The starting design is an antibody Fv that sits against a largely helical face of an archaeal DNA-directed RNA polymerase, or possibly one domain of it.

Target sequence: MVKPKVEILEKTKTSINIKITDYKDITLWGALVDKLRDLNAKAIYREENPLLNNLEVFVEVQDGDAVDAIKSCAKALYLDVDNIENQVTKKLK

Starting design: VH: EVQLQQSGPELEKPGASVKISCKASGYTFTDYNMNWVKQSNGKSLEWIGNISSYDGSTSYNQKFKGRATLTVDKSSSTAYMQLKSLTSEDSAVYYCARFLLMPDAKDYWGQGTTLTVSS VL: DIQMTQSPASLSASVGETVTITCRASKNIFEFLAWYQQKQGKSPQLLVYNAKNLAEGVPSRFSGSGSGTQFSLKINSLQPEDFGSYYCQHLFNKPYTFGGGTKLEIK

Computed backbone of the complex, before any changes:
Amino acid sequence: MVKPKVEILEKTKTSINIKITDYKDITLWGALVDKLRDLNAKAIYREENPLLNNLEVFVEVQDGDAVDAIKSCAKALYLDVDNIENQVTKKLK
Amino acid sequence: EVQLQQSGPELEKPGASVKISCKASGYTFTDYNMNWVKQSNGKSLEWIGNISSYDGSTSYNQKFKGRATLTVDKSSSTAYMQLKSLTSEDSAVYYCARFLLMPDAKDYWGQGTTLTVSS
Amino acid sequence: DIQMTQSPASLSASVGETVTITCRASKNIFEFLAWYQQKQGKSPQLLVYNAKNLAEGVPSRFSGSGSGTQFSLKINSLQPEDFGSYYCQHLFNKPYTFGGGTKLEIK
Repeated sequence: MVKPKVEILEKTKTSINIKITDYKDITLWGALVDKLRDLNAKAIYREENPLLNNLEVFVEVQDGDAVDAIKSCAKALYLDVDNIENQVTKKLK
Repeated sequence: EVQLQQSGPELEKPGASVKISCKASGYTFTDYNMNWVKQSNGKSLEWIGNISSYDGSTSYNQKFKGRATLTVDKSSSTAYMQLKSLTSEDSAVYYCARFLLMPDAKDYWGQGTTLTVSS
Repeated sequence: DIQMTQSPASLSASVGETVTITCRASKNIFEFLAWYQQKQGKSPQLLVYNAKNLAEGVPSRFSGSGSGTQFSLKINSLQPEDFGSYYCQHLFNKPYTFGGGTKLEIK
């Protein structure tokens, strides 16, 4: 199965615009954008062409590196999902 | 300068509904989510929920689901929180806020709206 | 839901003293914790984000520490303007719950 590919379209000191191709689950990218917006970053995603499974994501912070904002929010989402998986596994044992 | 200006104090009877506004200025309203917080007795803080000013999607604390309704009006850069079926336990100060987890940025809170529910 | 237990609920101290306020999460929230100061009649104001980082304009006498489930806010050499209420909040996942608060009063 092909993994999603991430390409940097543009980057400044405080922003990044990326293109994601072959994404498997738009809901995960939507959750990332929502988390970024919850935590005071400008974040927008847009489907370029649904037939090609291409997604464009723009993130901008007031200060600092937008990549760090993405990493922090993605970390929280990953760890939250991991916690749920572990709890389900325990209950099935 | 970012400002969140809330509507003024409210006095209501049990069973009524109230709608509190939060007008944003100094930034592009649709770029960020808006959070709502209840402060009871000048002490306890509770997260009510939040709303995307971009597409109107909401998340609620289960305690408030079904009684609180969050909406936005993009054209006026205003977020709203409606509470229905009021009780005296809804007497509180309500805040709109933008939270922070990012480096060297600032959070923003409205000035608060006092709601008094008395029989 | 993740519960945040904050202690003490109230604390009396003199100017110049050093105090510590603690916050415990019922589940691992890693570093996703904020501290707020609230003065009487005012909105909360951010002091610390991401457990350890001072917000803009916050004096260096404030420091945050901890990760996982145990967190502390330390205030060195208390000043008159430091008296008020303090709250922790986790920002790991929804709902974004707060600690019960600590009222810091002048002795």

Numbering runs sequentially along each chain and follows no antibody scheme. Every structure and binding outcome here is computed, not measured.

The heavy-chain loops meet the target's Asp34, Arg37 and Asp38 at the end of a helix, the following loop from Leu39 to Ala41, and Lys42 on a strand. The light chain shares the first helix and reaches a second, around target Lys75 to Asp80. Each step modifies the parent, meaning the best design so far.

## Step 1: heavy-chain N33Y

Heavy-chain Asn33, in CDR-H1, hydrogen-bonds to target Asp34, Arg37 and Asp38. The predicted effect of N33Y on binding is strongly negative. No reliable pose emerges, probably because a bulky ring cannot reproduce the small amide's close polar network. The parent stays.

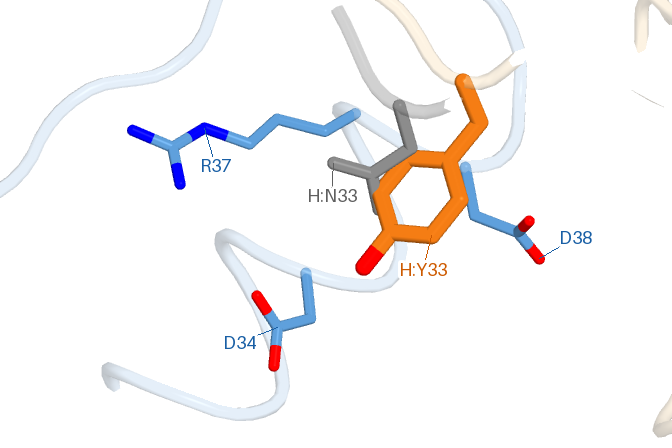
Heavy-chain N33Y, with the old side chain gray, the new one orange, and target Asp34, Arg37 and Asp38 blue. Only one of the repeated predictions is pictured each time, with dashes for its possible hydrogen bonds; the text counts only contacts that most of the models share.

## Step 2: heavy-chain R98F

Heavy-chain Arg98, at the base of CDR-H3, hydrogen-bonds to target Asn40. The modelled interaction with the R98F variant is essentially unaffected. Phenylalanine only grazes Asn40, suggesting that the hydrogen bond contributes little. Arginine is kept.

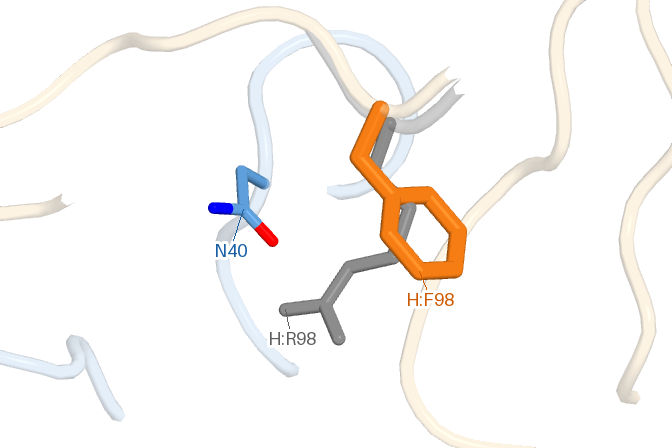
Heavy-chain R98F beside target Asn40.

## Step 3: heavy-chain L101V/Y108T, light-chain F30I

In CDR-H3, heavy-chain Leu101 packs against target Leu39, while Tyr108 brushes target Asn40 and Gln62. Light-chain Phe30, in CDR-L1, rests on target Leu79. This variant is predicted to be a stronger binder, and becomes the parent.

Light-chain Ile30 packs against target Lys75, Ala76 and Leu79, so its branched shape may suit the helix surface. Heavy-chain Val101 and Thr108 make little contact, and heavy-chain Leu100 takes over at target Leu39. No single substitution can claim the gain.

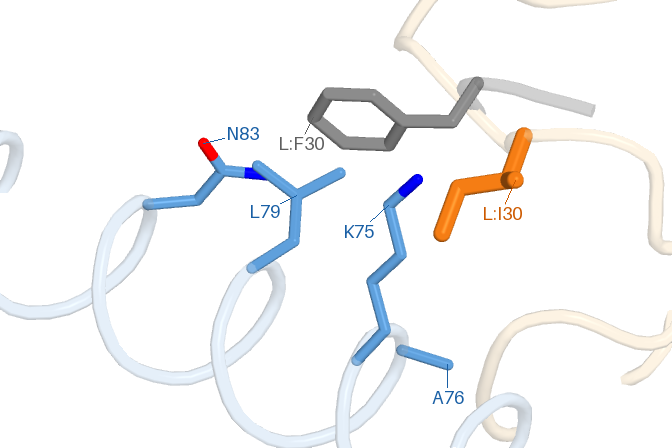
Light-chain F30I with target Lys75, Ala76, Leu79 and Asn83.

## Step 4: heavy-chain S53K

Heavy-chain Ser53, in CDR-H2, lies at the edge of target Arg37. The computed effect of S53K is strongly negative, and it is discarded. The complex has no dependable pose; a long, positive side chain may crowd or repel the arginine.

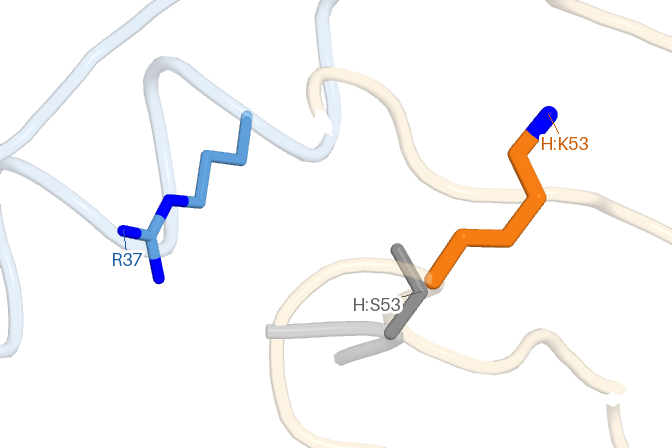
Heavy-chain S53K near target Arg37.

## Step 5: light-chain F92Y

Light-chain Phe92, in CDR-L3, packs against target Ala76, Leu79 and Asp80, and its backbone hydrogen-bonds to target Lys35. The predicted interaction suffers with F92Y, so the parent stays. Tyrosine keeps Lys35 and Ala76 but loses Leu79 and Asp80, and light-chain Asn93 also releases Asp80. The added hydroxyl probably prevents the ring from seating as before.

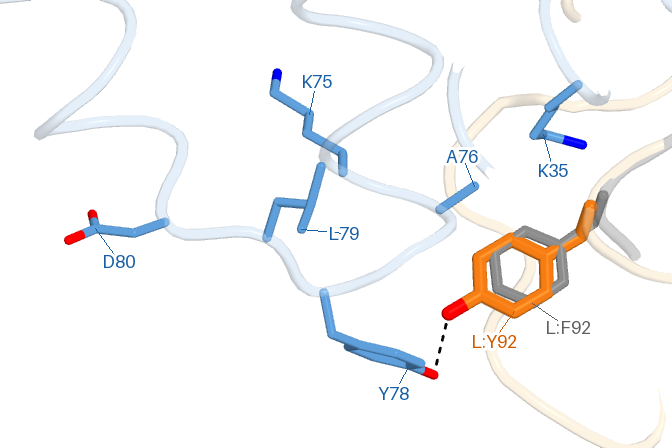
Light-chain F92Y with target Lys35, Ala76, Leu79 and Asp80.

## Step 6: heavy-chain D31Q/F99D/P103Q

Heavy-chain Asp31, in CDR-H1, forms a salt bridge with target Lys42 and a backbone hydrogen bond to target Arg37. Heavy-chain Phe99 skims target Asp38 to Asn40, and heavy-chain Pro103 skims target Gln62. The variant is expected to bind far more weakly than the parent and is dropped. Without a trustworthy pose, both the removed salt bridge and the new acid near Asp38 are plausible causes.

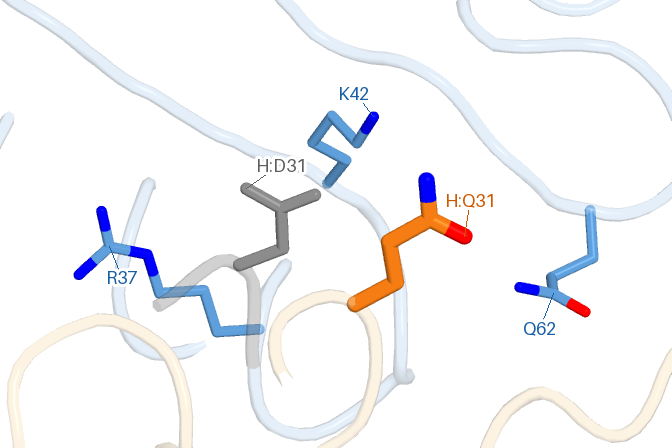
Heavy-chain D31Q with target Arg37, Lys42 and Gln62.

## Step 7: heavy-chain Y32N, light-chain L91Q

Heavy-chain Tyr32 lies against target Asn40 and Ala41. Light-chain Leu91 packs on target Leu39, with a backbone hydrogen bond to target Lys35. The pair's predicted effect on binding is negative, and neither is kept. Heavy-chain Asn32 gains hydrogen bonds to Asn40 and the Ala41 backbone, while light-chain Gln91 retains leucine's contacts. Those bonds may not repay the cost of burying amides in place of hydrophobic surface.

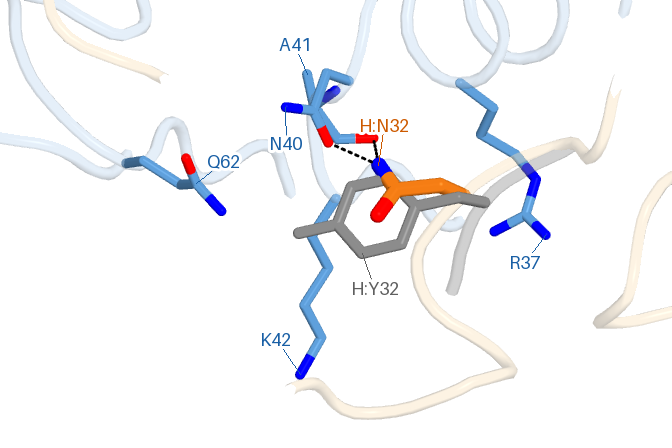
Heavy-chain Y32N with target Asn40, Ala41 and Lys42.

## Step 8: light-chain K27R/F32V

Light-chain Lys27 just reaches target Asn83 and Gln87, whereas light-chain Phe32 packs against target Lys35, Leu39, Ser72 and Ala76. The modelled interaction suffers badly, with no credible pose, and the parent stays. Valine is probably too short to bridge the two helices, although the substitutions are not separated here.

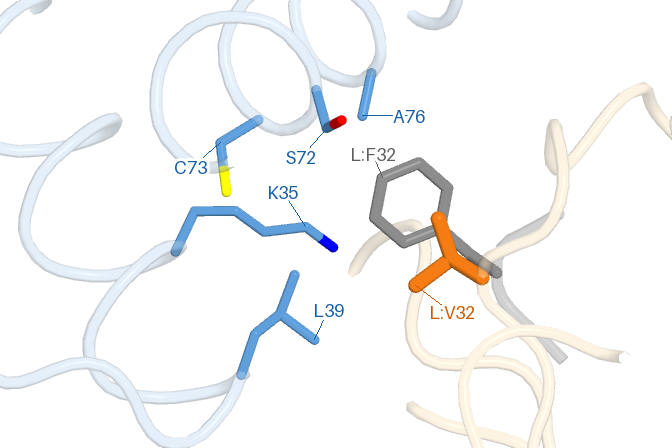
Light-chain F32V with target Lys35, Leu39, Ser72 and Ala76.

## Step 9: heavy-chain D31L

Now heavy-chain Asp31, the salt-bridge partner of target Lys42, changes alone. D31L is predicted to be a much weaker binder and is discarded. Leucine packs against target Lys42 and Ile44, but the salt bridge disappears, along with hydrogen bonds to target Arg37 from heavy-chain positions 30, 31, 33 and 52. The aspartate seems to hold this whole polar cluster in register, which fits step 6.

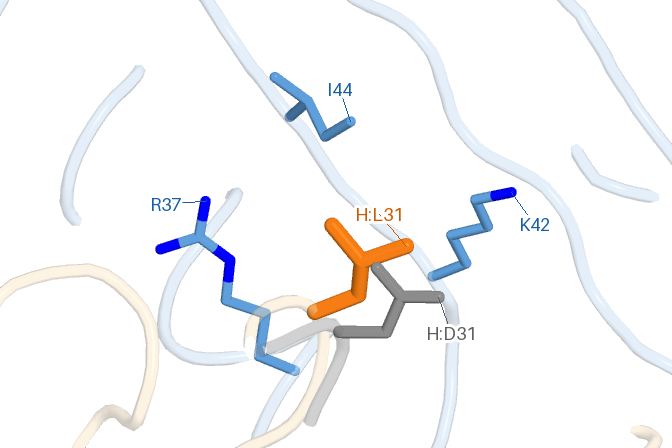
Heavy-chain D31L with target Arg37, Lys42 and Ile44.

## Step 10: heavy-chain Y54E, light-chain K27R

Both positions are peripheral: heavy-chain Tyr54 grazes target Arg37, and light-chain Lys27 grazes target Asn83 and Gln87. The computed effect is neutral, so the parent stays. Both replacements remain marginal, and the glutamate forms no salt bridge with Arg37. Tolerance of K27R here points to F32V as the likely problem in step 8.

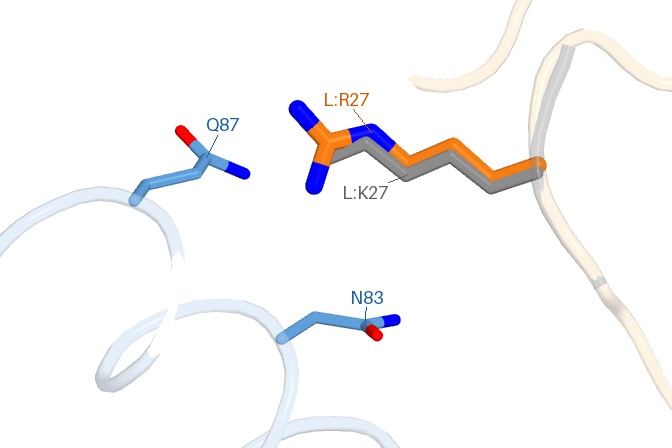
Light-chain K27R near target Asn83 and Gln87.

## Step 11: heavy-chain N33R/P103N

Heavy-chain Asn33 bonds to target Asp34, Arg37 and Asp38, while heavy-chain Pro103 hardly meets target Gln62. The predicted interaction suffers severely, and the pair is dropped. No pose is reliable. Despite the nearby aspartates, arginine may be too large, as tyrosine seemed to be, though P103N could also contribute.

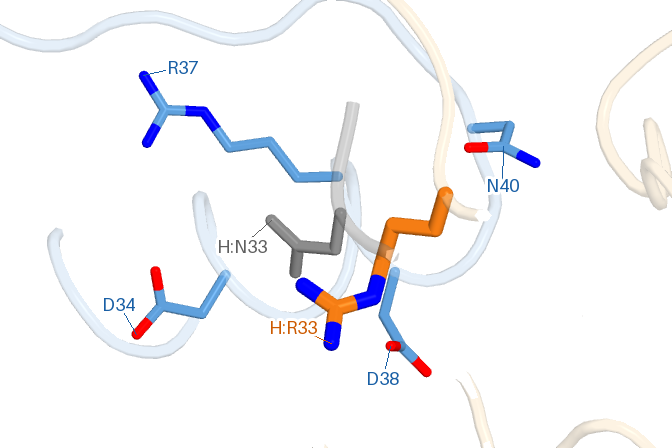
Heavy-chain N33R with target Asp34, Arg37, Asp38 and Asn40.

## Step 12: heavy-chain M102F

Heavy-chain Met102, in CDR-H3, now only brushes target Asn40 and Gln62. M102F is predicted to bind more strongly and becomes the parent. The ring packs among target Leu36, Leu39, Ala41, Ala69 and Cys73, and heavy-chain Val101 gains a backbone hydrogen bond with Leu39. A rigid aromatic group appears to fill a hydrophobic pocket between the helices that methionine left unused.

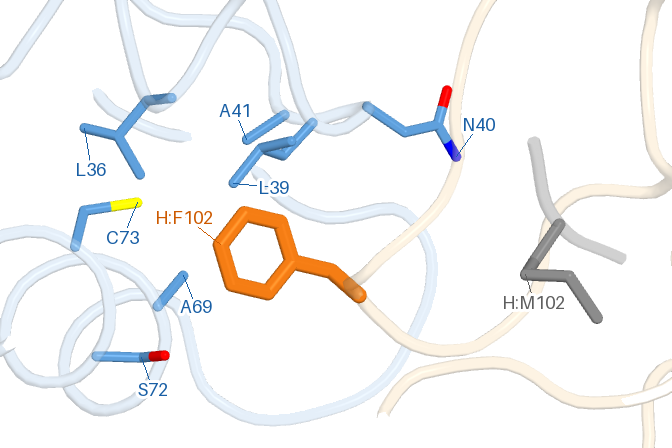
Heavy-chain M102F, with the old binder overlaid on the new pose, among target Leu36, Leu39, Ala41, Ala69 and Cys73.

## Step 13: heavy-chain Y32F

Heavy-chain Tyr32 still rests on target Asn40 and Ala41. The expected effect of Y32F is neutral, and tyrosine stays. Phenylalanine makes the same contacts, so the hydroxyl appears dispensable.

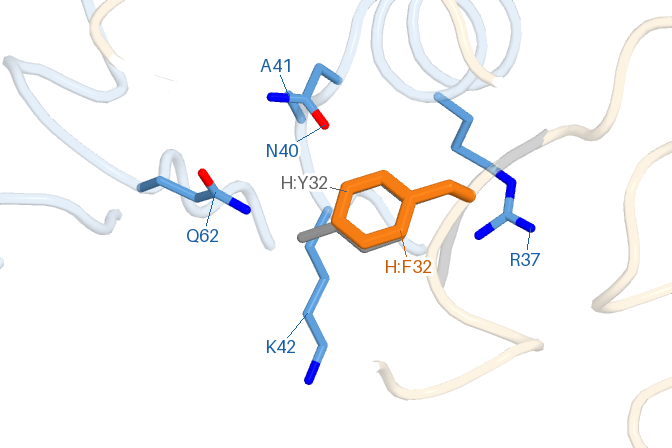
Heavy-chain Y32F with target Asn40, Ala41 and Lys42.

## Step 14: heavy-chain D104T, light-chain L91A/Y96N

Heavy-chain Asp104 lies against target Gln62 and Asp63. In CDR-L3, light-chain Leu91 packs on target Leu39, and light-chain Tyr96 packs on and hydrogen-bonds to target Asp38. The modelled interaction suffers greatly, and all three are discarded. No convincing pose forms. Shortening both light-chain residues may leave a central gap, but the blame cannot be divided.

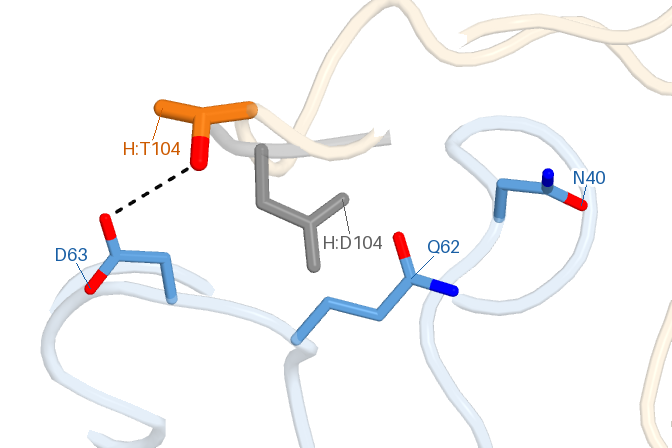
Heavy-chain D104T with target Asn40, Gln62 and Asp63.

## Step 15: heavy-chain F102L, light-chain F92Y

Heavy-chain Phe102 occupies the hydrophobic pocket, and light-chain Phe92 covers target Ala76, Leu79 and Asp80. This variant is predicted to be far weaker than the parent, which stays. Leucine no longer reaches target Leu36 or Cys73. Tyrosine again loses Leu79 and Asp80, despite a new hydrogen bond to target Tyr78. F92Y was already unfavorable alone, and an underfilled pocket may add to the loss.

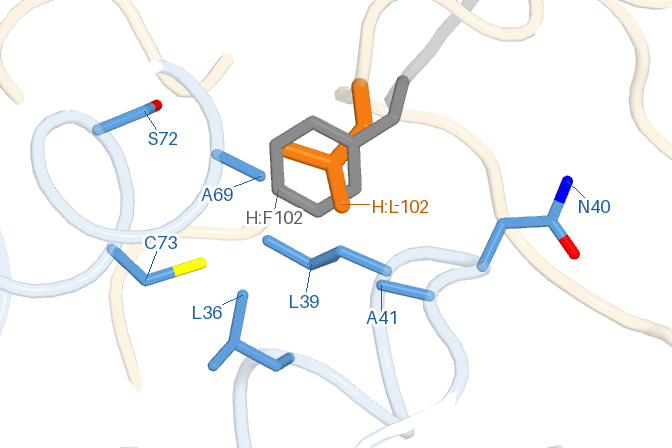
Heavy-chain F102L with target Leu36, Leu39, Ala41, Ala69 and Cys73.

## Step 16: heavy-chain L100Q/P103G

Heavy-chain Leu100 packs against target Asn40, and heavy-chain Pro103 against target Asp63. The predicted effect is positive, and this variant becomes the parent.

Heavy-chain Gln100 keeps the Asn40 contact, and the Gly103 backbone hydrogen-bonds to the same target residue. Heavy-chain Phe102 trades target Ala41 for Ser72 and gains a backbone bond with target Leu39. Glycine's flexibility and free backbone NH may let the loop settle closer, while glutamine suits a polar neighbor, but neither is tested alone.

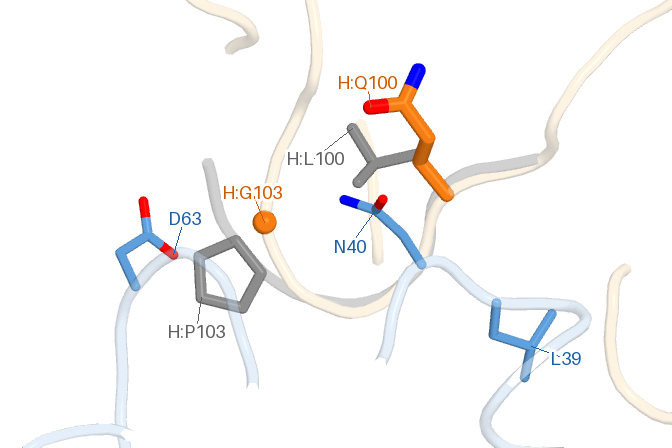
Heavy-chain L100Q/P103G with target Leu39, Asn40 and Asp63.

## Step 17: heavy-chain Y32Q/Y54Q, light-chain L91W

Heavy-chain Tyr32 covers target Asn40 and Ala41, heavy-chain Tyr54 skims target Arg37 and Ile44, and light-chain Leu91 packs on target Leu39. The computed interaction suffers heavily, so the parent stays. The glutamines hydrogen-bond to Asn40 and Arg37 respectively, and tryptophan keeps Leu39. Heavy-chain position 32 loses Ala41 and heavy-chain Phe102 loses target Ser72, but these modest changes do not fully explain so large a drop.

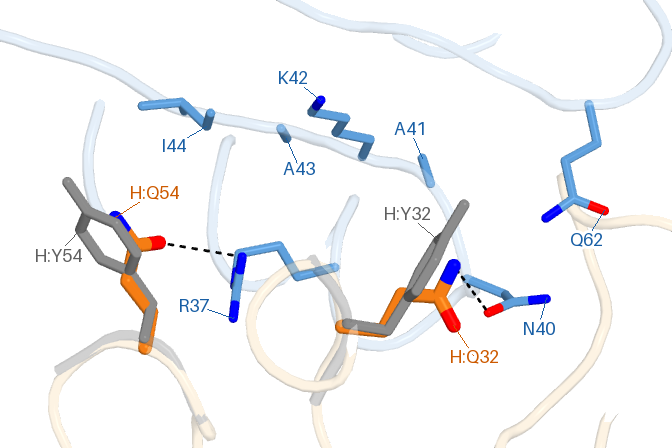
Heavy-chain Y32Q/Y54Q with target Arg37, Asn40, Ala41 and Ile44.

## Step 18: heavy-chain S52N/F99L

Heavy-chain Ser52 hydrogen-bonds to target Arg37, and heavy-chain Phe99 shares a backbone hydrogen bond with target Asn40. The variant is predicted to be a weaker binder and is dropped. Asparagine preserves the Arg37 bond, but leucine loses the one to Asn40. The ring may help position the CDR-H3 backbone, though S52N could share responsibility.

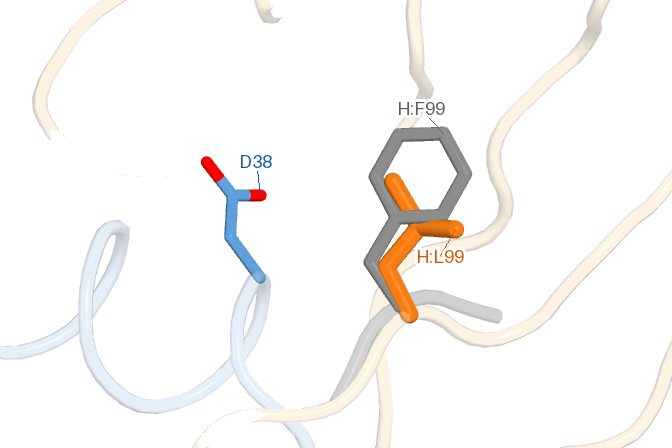
Heavy-chain F99L near target Asp38.

## The resulting design

The best design comes from step 16 and carries heavy-chain L100Q/L101V/M102F/P103G/Y108T and light-chain F30I. It is predicted to bind far better than the starting design, with a confidently modelled interface.

Final design: VH: EVQLQQSGPELEKPGASVKISCKASGYTFTDYNMNWVKQSNGKSLEWIGNISSYDGSTSYNQKFKGRATLTVDKSSSTAYMQLKSLTSEDSAVYYCARFQVFGDAKDTWGQGTTLTVSS VL: DIQMTQSPASLSASVGETVTITCRASKNIIEFLAWYQQKQGKSPQLLVYNAKNLAEGVPSRFSGSGSGTQFSLKINSLQPEDFGSYYCQHLFNKPYTFGGGTKLEIK

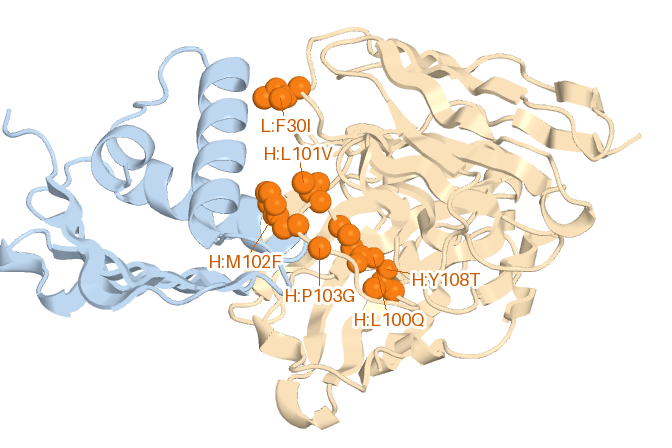
The whole final complex, with the target pale blue, the binder pale orange, and side chains that differ from the start as orange spheres.

## What this target wants

Around target Asp34, Arg37, Asp38 and Lys42, the predictions favor a closely fitted polar network, with an acid at heavy-chain 31, a compact amide at 33 and small serines at 52 and 53. Light-chain Lys94 and Tyr96 complete it in the model.

Between and along the target's helices, they favor hydrophobic shape: phenylalanine at heavy-chain 102 and light-chain 32 and 92, with isoleucine at light-chain 30 and leucine at 91 in the best combination. Target Leu39 and Asn40 appear to suit backbone hydrogen bonds from CDR-H3, with glycine at heavy-chain 103 and an aromatic ring alongside at heavy-chain 32.

The predictions argue against bulk at heavy-chain 33, lysine beside target Arg37, losing the salt bridge to target Lys42, a hydroxyl on light-chain Phe92, and shrinking the central aromatic residues. Variants that trade rings for amides also fare poorly in the models, even when they gain hydrogen bonds.